Interviewer: What chemical problem does this site pose?

Designer: The target, a bacterial four-helix bundle protein, mixes hydrophobic helix surfaces with charged side chains and loop backbone. Our antibody Fv must cover the greasy parts without stranding polar groups. Every structure and binding effect here is computed, not measured at the bench.

Interviewer: The target sequence is: MTQLQNKFDLEDRTAKLGETVIDFCRTCTQDVISKPLISQIIRSSTSIGANYMEANGACSKKDFRNKIFICKKEAQETKHWLRMLTKCFPDKKEELLAIWKEAQELTLIFQKITSSIDN

The starting Fv is: VH: EVQLVQSGAEVKKPGESLKISCKGSGYTFTDYSMGWVRQMPGKGLEWMGDINVRFSITTYSEKFKVQVTISADKSISTAYLQWSSLKASDTAMYYCARGLSGRKFNPFYIFAYWGQGTLVTVSS VL: DIVMTQTPLSLSVTPGQPASISCRSSQSVLLSFGTSFLHWYLQKPGQSPQLLIYKVSNRASGVPDRFSGSGSGTDFTLKISRVEAEDVGVYYCSQSSYFTATFGQGTKVEIK

A model of the two together, with the target as the first chain:
């Protein structure tokens, strides 16, 4: 029971976003325009989970808050690169929108965590 | 075995303060959040809020946000629900409930373990 | 906030007969990757609530297999294939997908 629930916790969810972006990018035909954008979204999307893992290891409430803020920034940046990739791959728009919605949900989750700490 | 043991029934007058407790045992207290649920007489369940004990992050239902304070004392594995000024409408059964979450911050609540309830009666 | 609406609010069942309880949310509780944090609780008379079903269809430890959950999006169902005397009480659906938990109004199940 505990292991099953942890499978869908926020640490797993943030990691899965990065994995989903990696899988998506492997279906893309790359050229001089799309390669730099793919490089950017791989970095930003995988950084969300990396920073979230650092937040869970934080030694203070302030340190935790700062790491969560970074997670939010990387999620927002990932949304930007998804918009750019929609321009490169309009035939993949539905899949890109699904990933965008997940990045948006994570953005809102991180916003709510930081707001809860600030009060 | 996981156990949540709540403080005993309370009979109070309007305007009085009150702090009820929920002591968790059989698990690492700081690894889980603790929720509070109200049940008015003859009514259904209402989630009041939650505390992530490790990070001391509280989340409140909008309905209860200014009415109660949720807190915890890690050193004695105890969560608290507190009123500064009780009203007759606060008469209810109050449950604490612990989720299935692990050691990580997780804003999703599945309440597998429940306290026995604390009956609070507020009357003139 | 997400409002959870249960139907029916009361159900009287002959022992051994099936029962079905519907739960509808005011907005989707489906999280990314197909996960829905939709749960069912039973409160037997005079007792604390107990978890029956979590994440739509997973039975909690010790819950008999006559209880099953299904649904997606905004519409969810708890089924009891054959109601027994010990199944009486109030059934609540609950969601926890958005930093809150909300409960349905409850469905009282009685034996006729």
């Amino acid at each position: 029971m505990t292991q099953l629930q942890n499978k869908f916790d926020l640490e797993d969810r943030t990691a899965k976003l990065g994995e989903t972006v990696i899988d998506f990018c492997r279906t893309c035909t790359q050229d001089v325009i799309s390669k730099p954008l793919i490089s950017q979204i791989i970095r930003s999307s995988t950084s969300i989970g990396a920073n979230y893992m650092e937040a869970n290891g934080a030694c203070s409430k302030k340190d935790f808050r700062n790491k969560i803020f970074i997670c939010k920034k990387e999620a927002q940046e990932t949304k930007h690169w998804l918009r750019m990739l929609t321009k490169c791959f309009p035939d993949k728009k539905e899949e890109l929108l699904a990933i965008w919605k997940e990045a948006q949900e994570l953005t809102l989750i991180f916003q709510k965590i930081t707001s809860s700490i600030d009060n | 075995e996981v156990q949540l043991v709540q403080s005993g029934a309370e009979v109070k007058k309007p305007g009085e303060s009150l702090k009820i407790s929920c002591k968790g045992s059989g698990y690492t207290f700081t690894d889980y959040s603790m929720g509070w649920v109200r049940q008015m007489p003859g009514k259904g369940l209402e989630w009041m809020g939650d505390i992530n004990v490790r990070f001391s992050i509280t989340t409140y239902s909008e309905k209860f946000k200014v009415q109660v304070t949720i807190s915890a004392d890690k050193s004695i594995s105890t969560a608290y629900l507190q009123w500064s000024s009780l009203k007759a409408s606060d008469t209810a059964m109050y449950y604490c409930a612990r989720g299935l979450s692990g050691r990580k911050f997780n804003p999703f609540y599945i309440f597998a373990y429940w306290g026995q309830g604390t009956l609070v009666t507020v009357s003139s | 906030d997400i409002v959870m609406t249960q139907t029916p609010l009361s159900l009287s069942v002959t022992p051994g007969q099936p029962a079905s309880i519907s739960c509808r949310s005011s907005q989707s509780v489906l999280l990314s990757f197909g996960t829905s944090f939709l749960h069912w609780y039973l409160q037997k008379p005079g007792q604390s609530p107990q978890l029956l079903i979590y994440k739509v269809s997973n039975r909690a430890s010790g819950v008999p297999d006559r209880f099953s959950g299904s649904g997606s999006g905004t519409d969810f169902t708890l089924k009891i294939s054959r109601v027994e005397a010990e199944d009486v009480g109030v059934y609540y659906c609950s969601q926890s997908s958005y930093f809150t938990a909300t409960f349905g109004q409850g469905t009282k199940v009685e034996i006729k």

How do we tell residues apart?

Designer: HC and LC mark the antibody's heavy and light chains; unmarked residues are the target's. Numbering is sequential along each chain, not by an antibody scheme. Each mutant is built on, and compared with, the incumbent, the best design so far.

Interviewer: What does HC I110T + LC F99D do?

Designer: It is predicted to impair binding, so the start remains the incumbent. LC F99 lies against I109, K112 and I113, while HC I110 has no steady contact. The mutant has no reliable bound structure. Aspartate probably suits that largely hydrophobic patch poorly, though neither substitution is isolated.

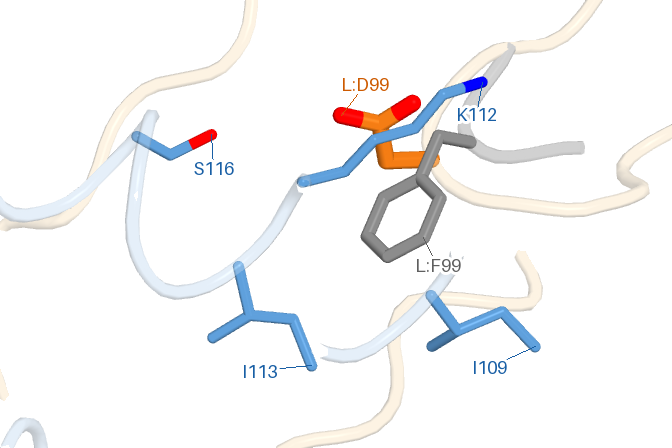
LC F99D beside target I109, K112 and I113, with the old side chain gray, the new orange and target residues blue. These views use one predicted model apiece and draw its polar contacts as dashes; only those that persist from model to model count as bonds in the text.

Interviewer: And HC K104R + HC F105Y + LC Y98P?

Designer: The predicted effect is positive, and all three carry forward. Arginine keeps lysine's salt bridges to D9 and E11 and adds packing against N6 and D9. Tyrosine preserves the backbone hydrogen bonds with Y52 and N56 and the packing against F64 and I113. Proline meets I109, where LC Y98 had no lasting contact. Broader coverage may explain their shared gain.

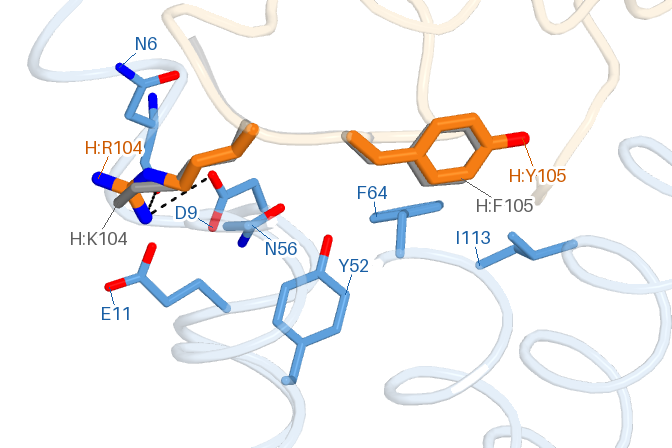
HC K104R + HC F105Y with target D9, E11, Y52, N56, F64 and I113.

Interviewer: What about HC T58I + HC Y105I?

Designer: The modelled interaction gets much weaker, with no dependable pose. HC T58 only grazes S116, so the likelier cause is removing the HC Y105 ring from F64 and I113. Branched isoleucine cannot offer the same flat surface.

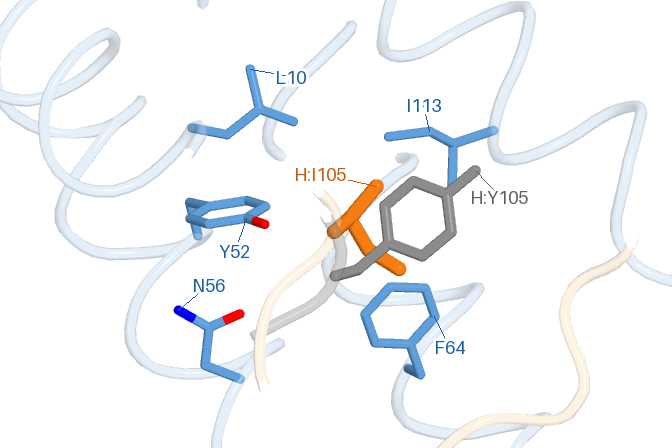
HC Y105I near target Y52, N56, F64 and I113.

Interviewer: How does HC R103G + HC N106D fare?

Designer: Predicted binding is essentially unchanged, so the incumbent stays. Glycine swaps a faint touch on N56 for one on F8. Asparagine rested against D9; aspartate hydrogen-bonds to its backbone but brings like charges together, and HC R104 loses its D9 salt bridge. Gains and costs may cancel.

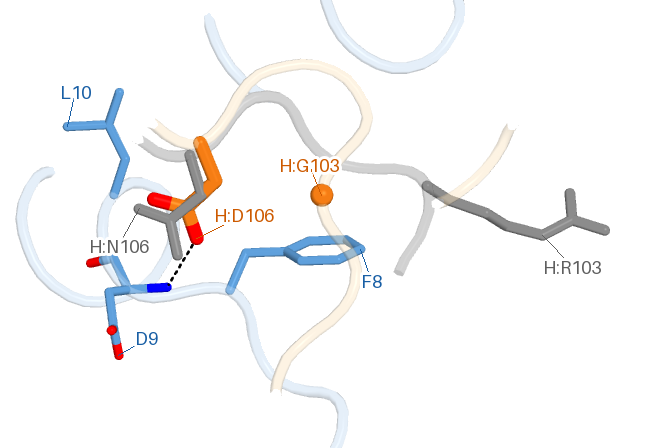
HC R103G + HC N106D alongside target F8, D9 and L10.

Interviewer: And HC L100V + LC F37Y?

Designer: This pair is predicted to improve binding and becomes the incumbent. Valine settles against L4, whereas leucine only brushed Q5, suggesting a better hydrophobic fit. LC Y37 gives up phenylalanine's packing with F8 and just reaches R13. Their separate contributions are unclear.

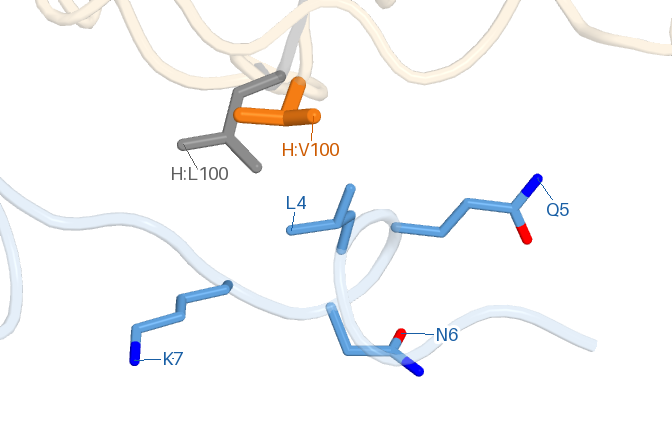
HC L100V beside target L4, Q5, N6 and K7.

Interviewer: What happens with HC Y105W + HC I110Y + LC Y37I?

Designer: The predicted effect is strongly negative, and no convincing complex emerges. Tryptophan may be too bulky beside F64 and I113. But HC I110, now resting on L4, also grows, and LC Y37 near R13 is replaced, so the cause is uncertain.

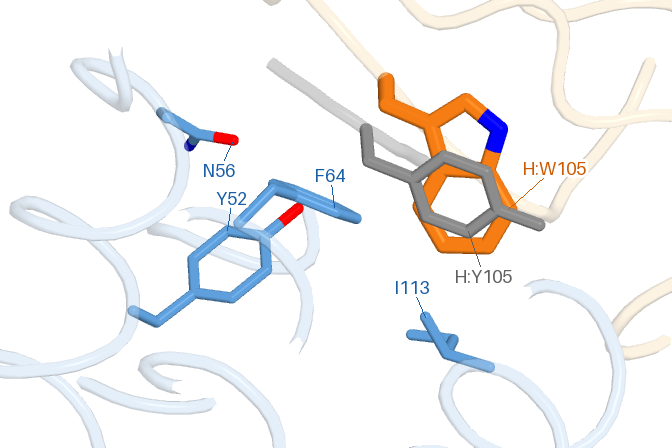
HC Y105W with target Y52, N56, F64 and I113.

Interviewer: And HC Y105I + LC L31K?

Designer: It is predicted to impair binding severely, leaving the pose unresolved. The ring against F64 and I113 is lost again, a plausible common cause. Lysine also adds charge where leucine skimmed R13 and E105.

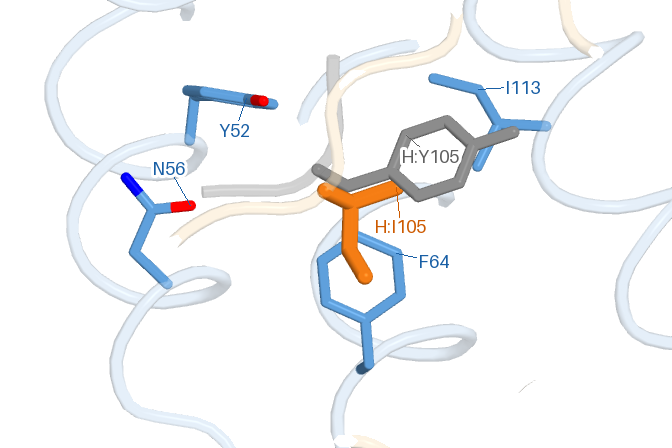
HC Y105I among target Y52, N56, F64 and I113.

Interviewer: What of HC R104W + HC Y105N + LC F33L?

Designer: The modelled interaction gets far weaker, with no trustworthy placement. Three contacts are disturbed together: arginine's salt bridge to E11, tyrosine's packing with F64 and I113, and phenylalanine's spread across K16, L17, T20, I99 and E102. Any could matter.

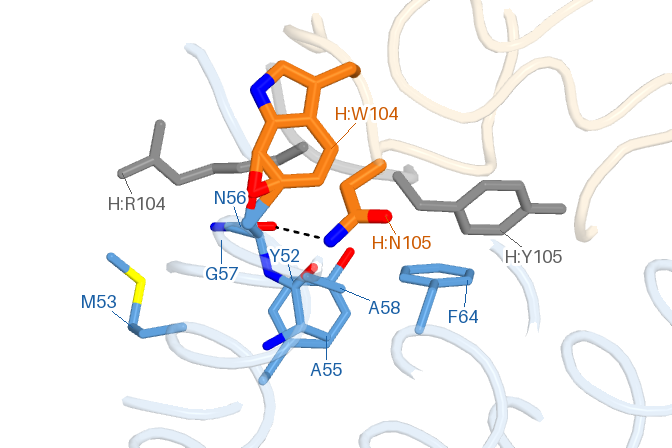
HC R104W + HC Y105N near target Y52, N56 and F64.

Interviewer: How about HC N106D + LC L31S?

Designer: The modelled interaction gets stronger, and both substitutions are kept. Aspartate turns packing against D9 into hydrogen bonds with the D9 and L10 backbone, whose NH groups suit a carboxylate. Serine, like leucine, hardly reaches R13 and E105, while LC Y37 gains a hydrogen bond to R13. HC N106D brought no net gain earlier, so its partner or surroundings seem to matter.

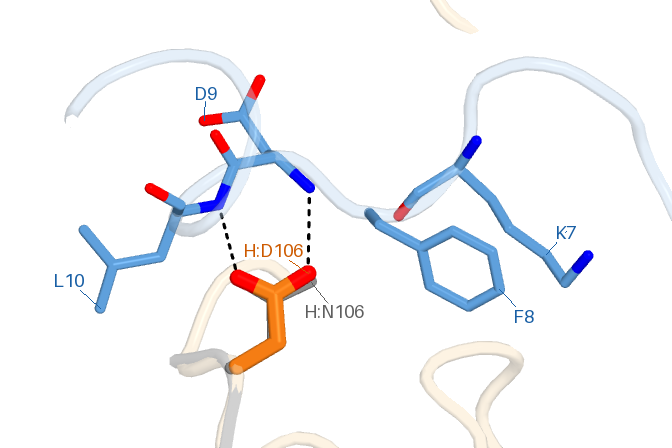
HC N106D beside target K7, F8, D9 and L10.

Interviewer: And HC P107S + LC F33L?

Designer: The predicted effect is large and negative, without a credible pose. Leucine may not fill phenylalanine's broad footprint around L17 and I99. Proline only brushes L10 and I109, but its ring restricts the backbone and could shape the loop.

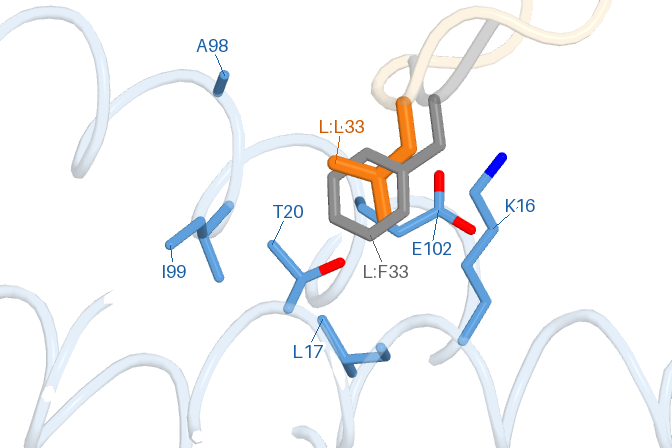
LC F33L with target K16, L17, T20, I99 and E102.

Interviewer: What does HC V100L + HC P107Q + LC F99Y give?

Designer: A much weaker modelled interaction, with no settled arrangement. Leucine returns near L4 and F8, having been tolerated in earlier incumbents. Suspicion therefore falls more on losing proline, or on adding a hydroxyl against I109, K112 and I113.

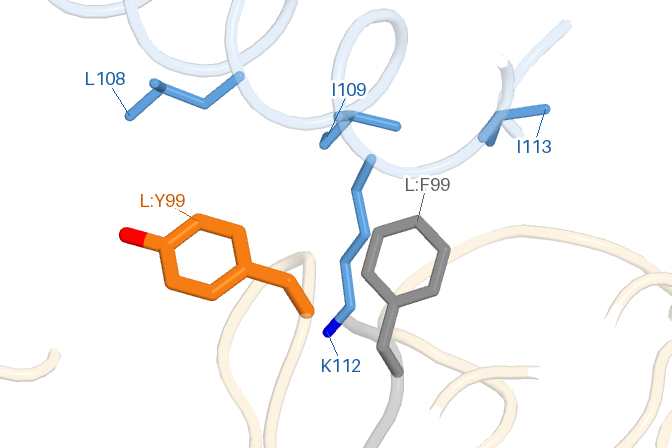
LC F99Y near target L108, I109, K112 and I113.

Interviewer: And HC G99D + HC P107T?

Designer: It is predicted to impair binding greatly, and the pose is uncertain. Contacts explain little, since glycine has no steady ones and proline's are marginal. Both have unusual backbone preferences, so altered loop shape is plausible.

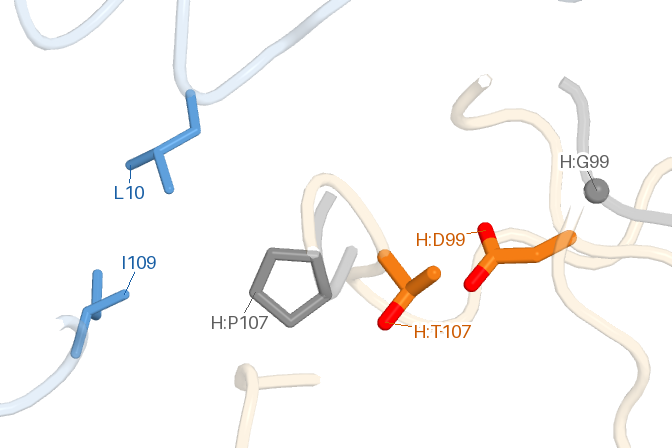
HC G99D + HC P107T with target L10 and I109.

Interviewer: What about HC R103G + HC P107T?

Designer: The predicted effect is sharply negative. Glycine grazes F8 instead of N56, and threonine loses proline's light contacts. Elsewhere, LC S32 gains contact with R13 but leaves K101, HC Y105 loses its backbone bond with N56, and HC I57 leaves F64. HC R103G appeared in a neutral pair before, which points toward proline as a support for the wider interface.

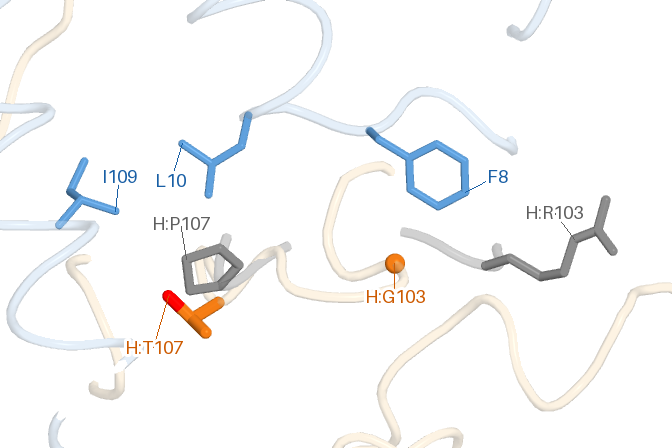
HC R103G + HC P107T beside target F8, L10 and I109.

Interviewer: And HC Y105I + HC D106M + LC K55R?

Designer: The modelled interaction weakens drastically, with no clear bound form. The ring against F64 and I113 goes, as does the carboxylate bonding to the D9 and L10 backbone. Arginine could in principle preserve lysine's D9 salt bridge, making it the lesser suspect.

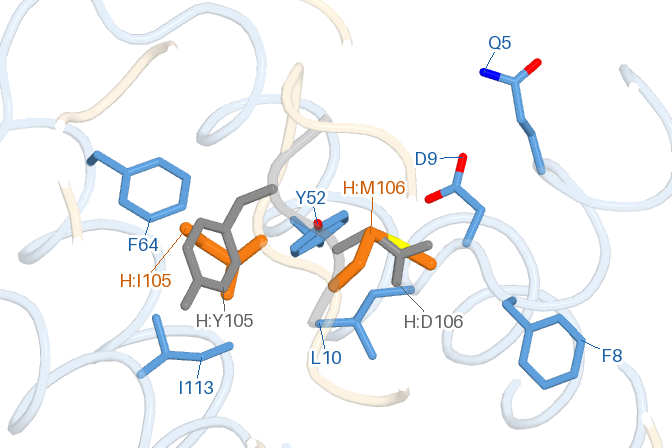
HC Y105I + HC D106M with target D9, L10, Y52, F64 and I113.

Interviewer: How does HC N52F + LC K55Q fare?

Designer: It is predicted to improve binding and becomes the incumbent. Glutamine trades lysine's D9 salt bridge for a hydrogen bond to the K7 backbone. HC R104 regains its own bridge to D9, perhaps compensating, although HC D106 now sits near that like charge and some other contacts disappear. Neither residue at HC 52 steadily touches the target, so direct contacts cannot explain any contribution there.

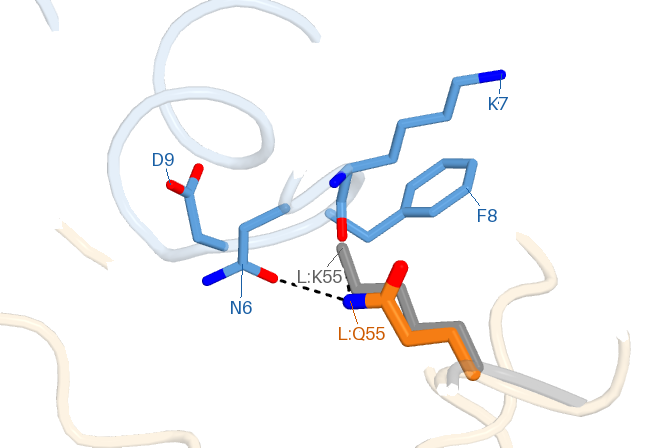
LC K55Q alongside target N6, K7, F8 and D9.

Interviewer: Which design is best overall?

Designer: That incumbent, predicted to bind far better than the start. It carries HC N52F + HC L100V + HC K104R + HC F105Y + HC N106D + LC L31S + LC F37Y + LC K55Q + LC Y98P.

Its sequence is: VH: EVQLVQSGAEVKKPGESLKISCKGSGYTFTDYSMGWVRQMPGKGLEWMGDIFVRFSITTYSEKFKVQVTISADKSISTAYLQWSSLKASDTAMYYCARGVSGRRYDPFYIFAYWGQGTLVTVSS VL: DIVMTQTPLSLSVTPGQPASISCRSSQSVLSSFGTSYLHWYLQKPGQSPQLLIYQVSNRASGVPDRFSGSGSGTDFTLKISRVEAEDVGVYYCSQSSPFTATFGQGTKVEIK

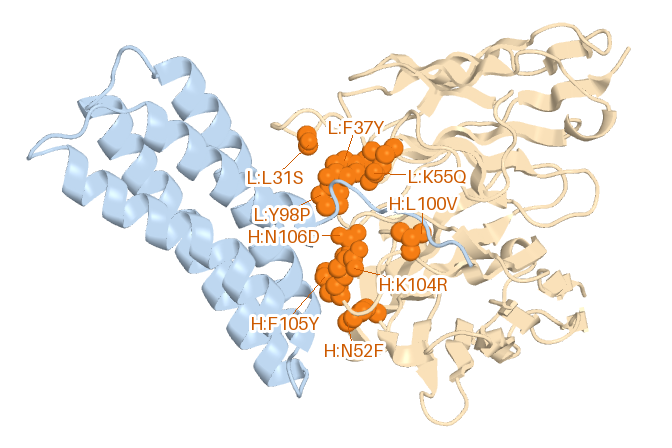
The whole final complex, with the target pale blue, the binder pale orange and side chains that differ from the start as orange spheres.

Interviewer: What does this target want from a binder?

Designer: The predictions favor aromatic rings on its hydrophobic patches: tyrosine or phenylalanine at HC 105 against F64 and I113, and phenylalanine at LC 33 by L17 and I99 and at LC 99 by I109 and I113. HC F55 and HC I57 also cover F64, while compact HC V100 and LC P98 meet L4 and I109.

For the polar parts, they favor a positive side chain at HC 104 facing D9 and E11, with hydrogen-bonding groups at HC 106, LC 37 and LC 55 for the target's loop backbone. Because substitutions came in groups, individual preferences remain inferences. Still, the predictions argue against replacing HC P107, putting isoleucine, asparagine or tryptophan at HC 105, shrinking LC F33, or making LC F99 more polar.